# Mutations in a helical minibinder against a Bacteroidales ASCH domain protein

The target, an ASCH domain-containing protein from Bacteroidales, has the sequence: MNRGRYTYERDSTGWVVVEWRNGNAGGRVGETVSSHILKSDARREAYRLNGWVDYRLEFSYNWNGKLNGKAFTSIRLWNEKKYVQGREYDVYLKDFRRGRVKLISIKRMKLNDINEYIARLDTGYSAIECRDIIRKMYKNKRVNWETQYLAYLLFAYVDEEKTLF

The starting design, an 86-residue minibinder, has the sequence: MSESGERILREVREKLREASSLEEQERIYLRARAYLEGSLVVLEEFAKIGFDDAKALEELRAETKELIEAVKRVFREERREFLRRR

Backbone model:
């Protein structure tokens, strides 16, 4: 995907959204169109102006404390339009933004493919308990678990605003 | 080394320089180690599942190992400097 006509850049006071046009000398010329204190706000505005979808990854609970690490897994219903390798997502734990991640790798599986290693890594629970958690999370969708594929996802944080300390 | 990796190293070095004791330096070091080593475990366990060989996964694993060694080096350097200053 192109870098877009609109970018977000750091400046001395925070972040700016910049519109790029061709200059007289054949280079590109940028013009500030908005200013923001937070990087995430500038990015959202640049995405809106470019007409891009700003994908979100939502969690209701921090299973195994995994969201505190640099990389973590997630198990979701298979969705080729939402989960694309290399795509970035804003991570939310309930109503709180945690940071921005990139989808590093994606593997397809069925519910019964969840073994003890996958379950412990993702949830901290046994395979049986993990499968039950997943059934409960999607109970309103009336899923046929014999045919439904899951996405086993690996994410890593890329957000410069997230600090180690 | 990526920009993200360089930022992590700068943060670790800054915190170690700000520390007021060797005990505080050790706590900072162990936190940085745990963060990176925990992430490496996740990456390695994920790589064992199936036959997928994502290049991005292998690059991230290699960088994470490199970062762990760099954090060890930074810790040793800053500890020596702290002791020299007394």
């Amino acid at each position: 995907m192109n870098r877009g006509r609109y970018t977000y850049e750091r400046d001395s006071t925070g972040w700016v959204v910049v519109e790029w046009r061709n200059g007289n000398a054949g280079g590109r010329v940028g013009e500030t169109v908005s200013s923001h204190i937070l990087k995430s706000d500038a990015r959202r505005e640049a995405y809106r102006l470019n007409g891009w979808v700003d994908y979100r990854l939502e969690f209701s609970y921090n299973w195994n404390g995994k969201l505190n690490g640099k990389a973590f897994t997630s198990i979701r219903l298979w969705n080729e339009k939402k989960y694309v390798q290399g795509r970035e997502y804003d991570v939310y734990l309930k109503d709180f933004r945690r940071g921005r991640v990139k989808l590093i790798s994606i593997k397809r599986m069925k519910l019964n493919d969840i073994n003890e290693y996958i379950a412990r890594l993702d949830t901290g629970y046994s395979a049986i308990e993990c499968r039950d958690i997943i059934r409960k999370m999607y109970k309103n969708k009336r899923v046929n678990w014999e045919t439904q594929y899951l996405a086993y996802l690996l994410f890593a944080y890329v957000d410069e605003e997230k600090t180690l300390f | 080394m990526s920009e993200s990796g360089e930022r992590i190293l700068r943060e670790v070095r800054e915190k170690l320089r700000e520390a007021s004791s060797l005990e505080e330096q050790e706590r900072i070091y162990l936190r940085a180690r745990a963060y990176l080593e925990g992430s490496l475990v996740v990456l390695e366990e994920f790589a064992k599942i199936g036959f997928d060989d994502a290049k991005a996964l292998e690059e991230l694993r290699a960088e994470t190992k490199e970062l762990i060694e760099a954090v060890k080096r930074v810790f040793r350097e800053e500890r020596r400097e702290f002791l020299r200053r007394r």

Binder helix 1 lies along the target's C-terminal tail, which ends at Phe165. Helix 2 runs from that tail past the target's Lys70 loop to a strand surface bearing Lys107, Tyr152 and Leu154, flanked by helical Ile118 and Leu121. Helix 3 meets target Ile104.

All structures and binding outcomes here are predicted from modeled complexes, not measured. Each variant is compared with the baseline, the best design up to that point.

## 1. Y35Q and S39W

In binder helix 2, Tyr35 rests against target Gly69, Lys70 and Leu164, while Ser39 hydrogen-bonds to the Lys70 backbone. After Y35Q and S39W, predicted affinity is much lower. The variant cannot be placed reliably on the target. Losing the tyrosine ring or crowding the loop with tryptophan could each be responsible.

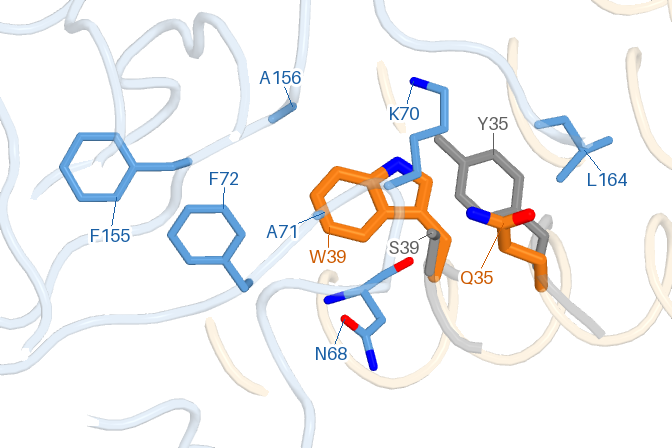
Y35Q and S39W laid onto the baseline pose near target Lys70 and Leu164, with old side chains gray, new ones orange and target residues blue. Only one of the repeated predictions is pictured each time, with dashes for its possible hydrogen bonds; some don't hold up in repeat predictions, and the text doesn't count them.

## 2. K15L and L43Y

Binder Lys15, in helix 1, touches target Phe165, and Leu43, in helix 2, touches target Leu154. The predicted outcome of K15L with L43Y is a loss of binding. No dependable pose emerges. Tyrosine may be too large or polar for the nonpolar contact at 43, although K15L could also contribute.

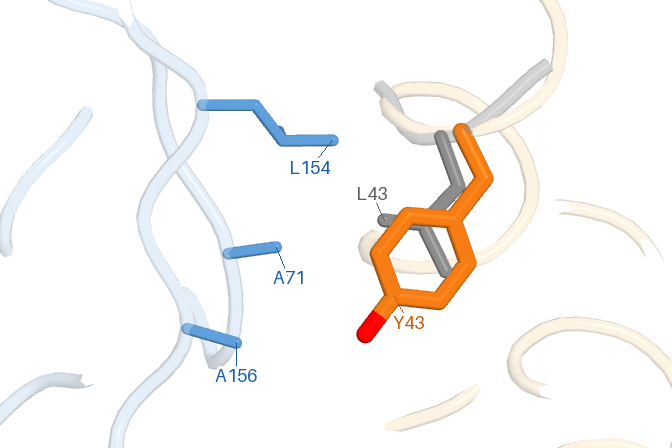
L43Y with target Ala71, Leu154 and Ala156.

## 3. A56P

Ala56, near the start of binder helix 3, only grazes target Gln85 and Ile104. What A56P is predicted to do to binding is strengthen it, and the variant becomes the baseline. Pro56 grazes the same residues, so contacts do not explain the gain. Proline often suits the first turn of a helix and may stiffen this one.

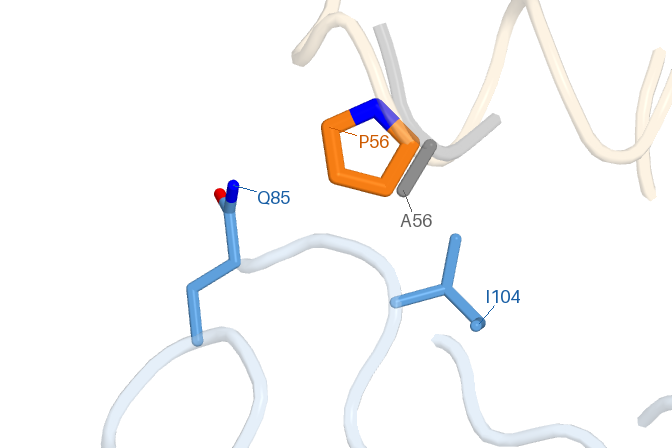
A56P with target Gln85 and Ile104.

## 4. E45Q and I49F

In binder helix 2, Glu45 brushes target Tyr117 and Leu121. Ile49 contacts target Lys107, Ile118 and Tyr152, and its backbone hydrogen-bonds to Lys107. Predicted binding by the E45Q/I49F variant surpasses that of the baseline, and both mutations are carried forward.

Gln45 now meets Leu121, and Phe49 lies against Tyr117 and Leu121. Binder Phe46 gains target Ala71, Phe72 and Leu121, while Val42 and Leu43 give up contacts. The larger ring and the neutralized charge could both suit this hydrophobic patch.

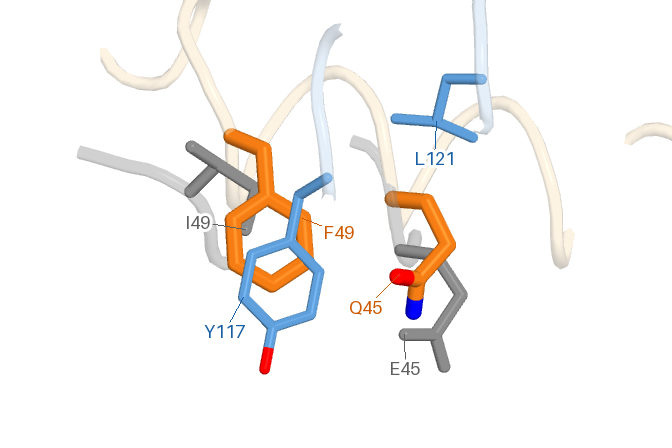
I49F and E45Q with target Tyr117 and Leu121, the old binder laid onto the new pose.

## 5. F49I

F49I restores isoleucine where binder Phe49 touches target Tyr117 and Leu121, leaving Gln45 in place. The variant's modeled grip loosens sharply. Ile49 returns to target Ile118 and Tyr152 and regains its backbone bond to Lys107, while binder Phe46 loses its added contacts. This single reversal shows that phenylalanine matters in this background, perhaps because a broad ring covers the patch better.

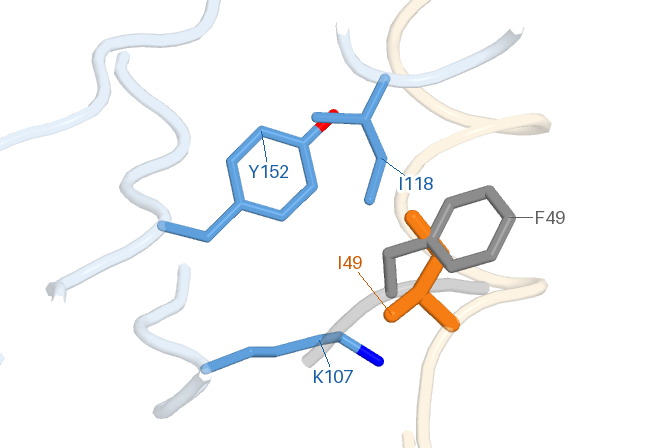
F49I with target Lys107, Ile118 and Tyr152, the old binder laid onto the new pose.

## 6. A32G and F51Y

Binder Ala32, in helix 2, skims target Phe165. Phe51, in the loop after that helix, sits against target Ser105, Lys107, Tyr152 and Leu154. After A32G and F51Y, computed affinity is far lower, and the binder's placement becomes uncertain. Glycine may destabilize the helix, or the added hydroxyl may fit poorly against the strands.

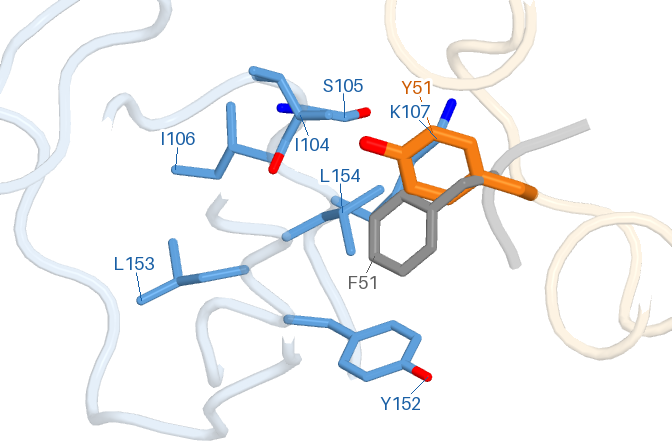
F51Y laid onto the baseline pose beside target Ser105, Lys107, Tyr152 and Leu154.

## 7. G50Y

Gly50, in the same binder loop, makes marginal contact with target Lys107 and Tyr152. The predicted outcome of G50Y is a large loss of binding. Tyr50 engages both residues and Ile118, but the pose shifts, and binder Glu11, Ile28 and Arg31 lose contacts with the target's tail. The turn may need glycine's small size or backbone freedom.

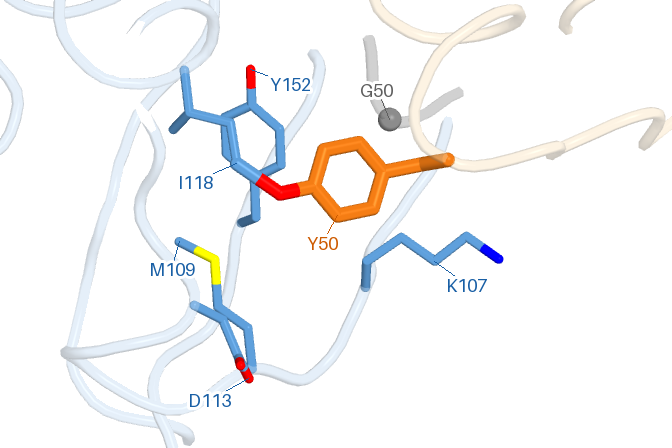
G50Y with target Lys107, Ile118 and Tyr152.

## 8. F49M and L57F

Binder Phe49 touches target Tyr117 and Leu121, and Leu57, in helix 3, touches target Leu154. What F49M and L57F do to predicted binding is weaken it greatly. Phe57 reaches target Ile104 as well as Leu154, but Met49 holds no consistent contact, and binder Phe46 loses target Ala71, Phe72 and Leu121. The missing ring at 49 is a plausible cause, though the mutations are not separated here.

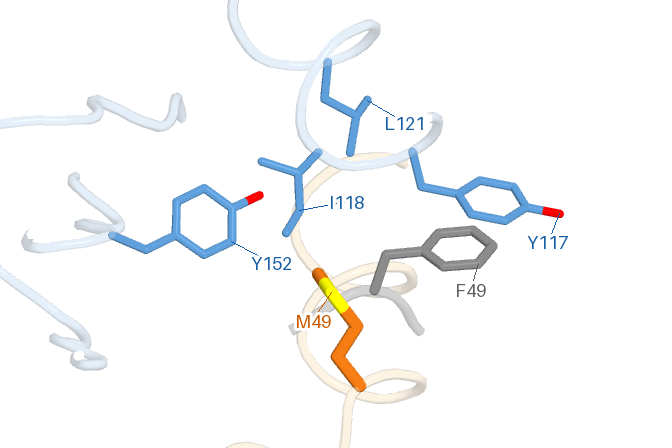
F49M with target Tyr117, Ile118, Leu121 and Tyr152.

## 9. F49M

Here methionine alone replaces binder Phe49 beside target Tyr117 and Leu121. Predicted binding by the F49M variant trails the baseline by a wide margin. Met49 keeps both partners and adds Ile118 and Tyr152, so lost reach cannot be the explanation. A rigid aromatic ring may serve better than a flexible chain.

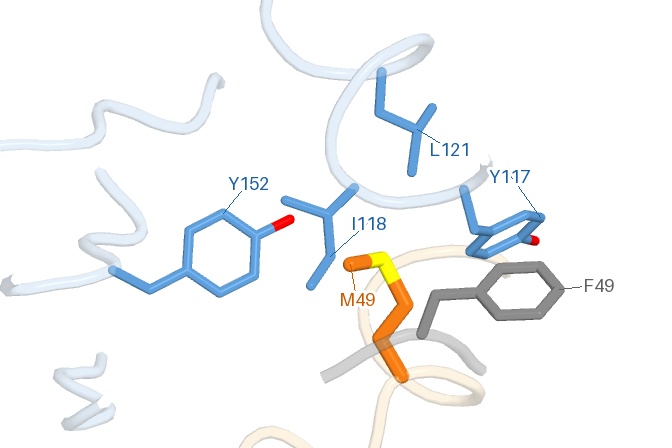
F49M among target Tyr117, Ile118, Leu121 and Tyr152.

## 10. I8Q and L60D

Ile8, in binder helix 1, lightly touches target Lys70 and Leu164. Leu60, in helix 3, is similarly peripheral to target Lys70, Ala71 and Ala156. The predicted grip of the I8Q/L60D variant loosens drastically, leaving no well-defined pose. Both mutations replace nonpolar side chains with polar ones, which might disturb the helical bundle as well as the interface.

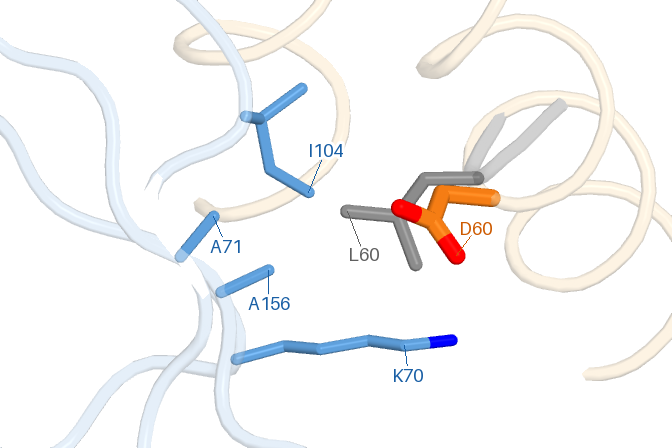
L60D with target Lys70, Ala71, Ile104 and Ala156.

## 11. E11R and F49I

Glu11, in binder helix 1, contacts target Thr163 and hydrogen-bonds to the Leu164 backbone, while binder Phe49 meets target Tyr117 and Leu121. After E11R and F49I, predicted affinity is lower.

In a shifted pose, Arg11 bonds to the backbone of target Glu161 and Lys162, and Ile49 lies against Lys107, Ile118 and Tyr152. Binder Lys15 and Ile28 lose target Phe165. The drop is smaller than with F49I alone, suggesting that arginine partly compensates.

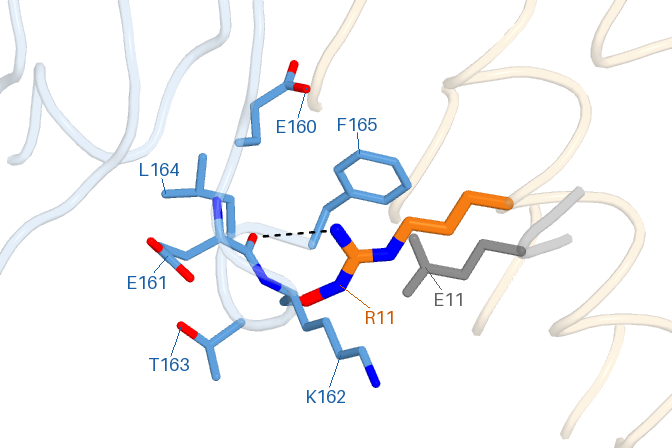
E11R beside the target's tail, from Glu160 to Phe165.

## 12. E3R and Y35F

Glu3, in binder helix 1, forms a salt bridge with target Lys39, and binder Tyr35 rests on target Lys70 and Leu164. The computed outcome of E3R with Y35F is a severe loss of binding. Arg3 finds no lasting partner, whereas Phe35 keeps the tyrosine's contacts and adds target Gly69. The broken salt bridge, the missing hydroxyl or both may account for the loss.

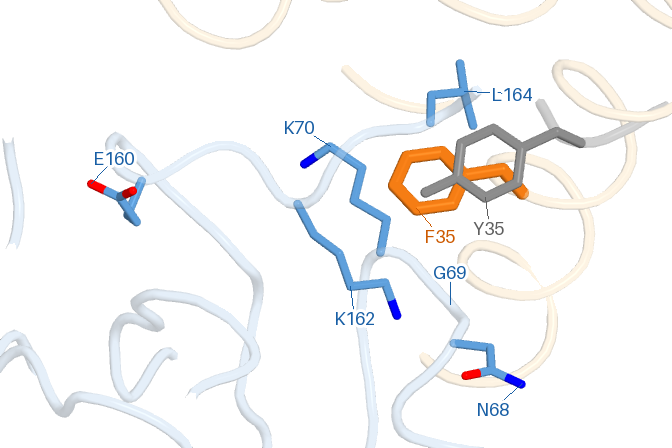
Y35F with target Gly69, Lys70 and Leu164.

## 13. Y35R and T64V

Binder Tyr35 touches target Lys70 and Leu164, and Thr64, in helix 3, also touches Lys70. What Y35R and T64V are predicted to do to binding is weaken it substantially.

Val64 retains Lys70, but Arg35 moves to target Gly65. The pose shifts, and binder Glu11 and Val12 lose contacts with the tail. Arginine may be a poor neighbor for the positively charged Lys70, though its effect is not isolated.

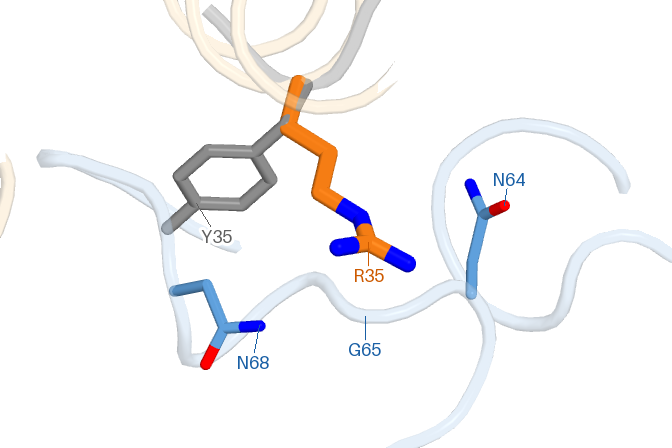
Y35R with target Asn64, Gly65 and Asn68, the old binder laid onto the new pose.

## 14. E11R and A54D

Binder Glu11 contacts target Thr163 and bonds to the Leu164 backbone. Ala54, in the loop before helix 3, just reaches target Ser105. Predicted binding by the E11R/A54D variant surpasses that of the baseline, and both mutations are retained.

Arg11 keeps Thr163, and Asp54 hydrogen-bonds to Ser105. As the pose shifts, binder Arg7 bonds to the backbone of target Val158, Ile8 meets Lys70 and Ala32 meets Phe165, while binder Arg31, Ser39 and Gln45 lose contacts. Aspartate suits a serine hydroxyl and arginine may suit the acidic stretch of the tail, but neither can take sole credit.

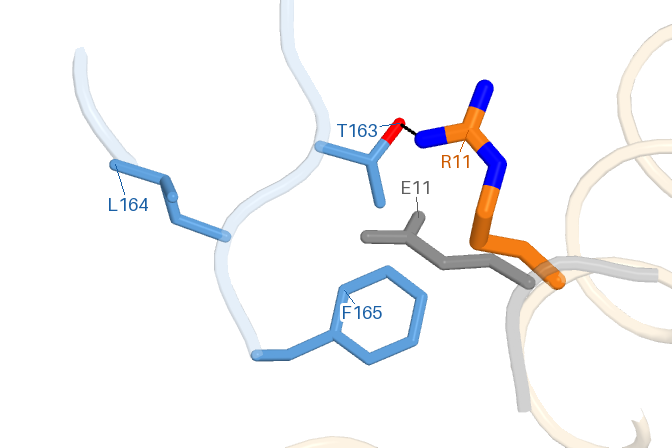
E11R with target Thr163, Leu164 and Phe165.

## 15. I8K and R76I

Binder Ile8 now lies against target Lys70, whereas Arg76, in helix 3, has no regular target contact. The modeled grip of the I8K/R76I variant loosens greatly. Lys8 touches target Lys70 and Phe165, binder Arg31 loses Phe165, and Ile76 stays out of the interface. Position 8 is the likelier source, since it brings like charges together.

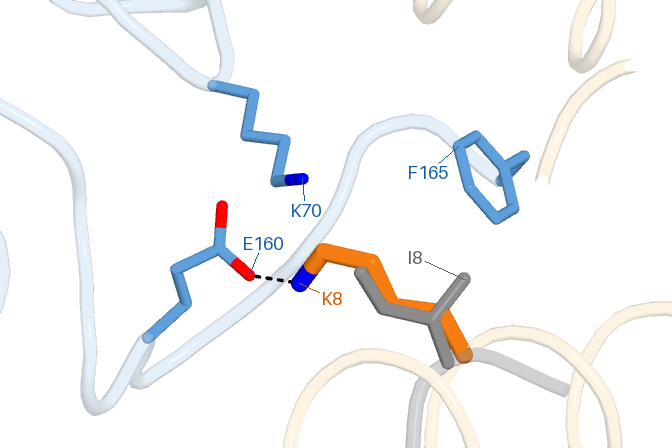
I8K with target Lys70, Glu160 and Phe165.

## 16. I8K

Lysine alone replaces binder Ile8 at its contact with target Lys70. After I8K, predicted affinity is much lower. Lys8 leaves Lys70 and touches target Phe165 instead, so this mutation is sufficient for a large loss. Isoleucine probably offers the hydrocarbon stem of Lys70 a nonpolar partner without repelling its charged tip.

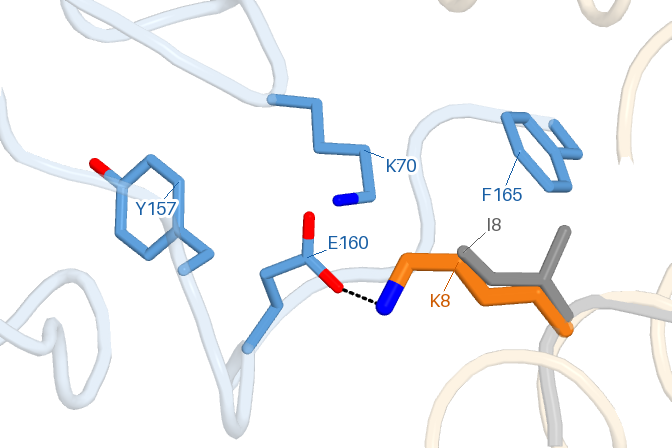
I8K with target Lys70, Tyr157, Glu160 and Phe165.

## 17. R7F and I8K

In binder helix 1, Arg7 hydrogen-bonds to the backbone of target Val158, and Ile8 contacts target Lys70. The predicted outcome of R7F with I8K is a large loss of binding. Phe7 cannot supply that bond and makes no stable contact, while Lys8 sits near the like charge of Lys70. Because I8K is so costly alone, the effect of R7F remains unclear.

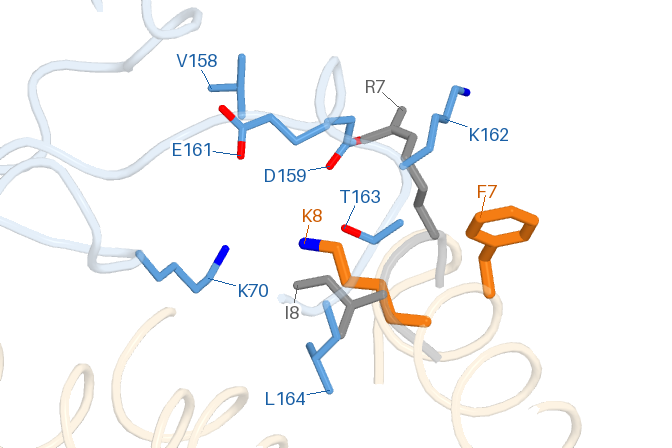
I8K and R7F with target Lys70, Val158 and Asp159.

## 18. Y35I and F49G

In the current pose, binder Tyr35 touches target Gly69, Lys70 and Phe165. Binder Phe49 lies against target Lys107, Ile118 and Tyr152, with a backbone bond to Lys107. What Y35I and F49G do to computed binding is weaken it.

Ile35 leaves the Lys70 loop and contacts target Leu164 and Phe165, while Gly49 only brushes Asn115 and Ile118. Removing the rings plausibly costs packing. Helix 1 gains contacts with Phe165, which may cushion the loss.

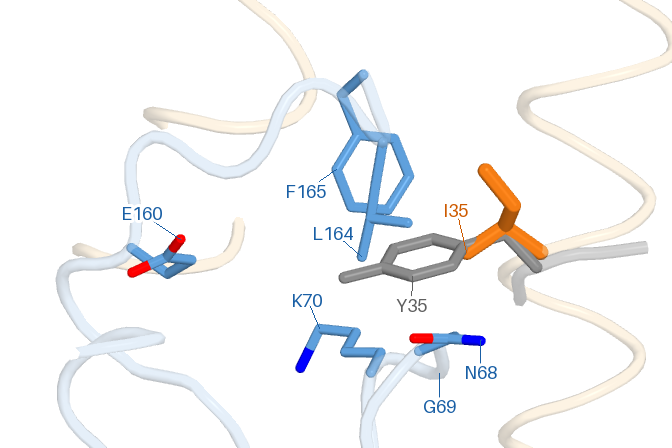
Y35I with target Gly69, Lys70, Leu164 and Phe165.

## The final design

Variant 14 is the best overall. It carries E11R, E45Q, I49F, A54D and A56P, has a confidently modeled interface, and is predicted to bind far better than the starting design.

Its sequence is: MSESGERILRRVREKLREASSLEEQERIYLRARAYLEGSLVVLEQFAKFGFDDDKPLEELRAETKELIEAVKRVFREERREFLRRR

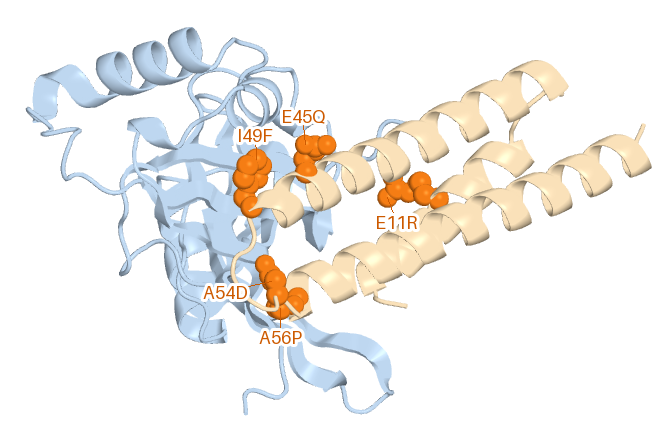
The final complex, with the target pale blue, the binder pale orange and side chains that differ from the start as orange spheres.

## What the predictions favor

The predictions favor a nonpolar, aromatic face on binder helix 2. Phe46 covers the target's strands around Thr73, Lys107, Tyr152 and Leu154, supported by Val42 and Leu43, while Leu60 in helix 3 meets target Ile104. Binder position 49 favors phenylalanine over isoleucine or methionine, although its partners vary with the pose.

Toward the other end, binder Tyr35 spans the target's Lys70 loop and Phe165, and every variant replacing it loses predicted affinity, always alongside another mutation. Position 8 favors nonpolar isoleucine beside target Lys70. Binder Val12, Arg31 and Ala32 gather around target Phe165, and Arg7 bonds to the Val158 backbone.

At the edges, the models favor proline at binder position 56 and the combination of Arg11 near target Thr163 with Asp54 at target Ser105. Gln45 is retained without separate evidence of benefit. The clearest things to avoid are lysine at 8, tyrosine in place of Gly50 and loss of the ring at 49. Extra local contacts alone do not ensure stronger predicted binding.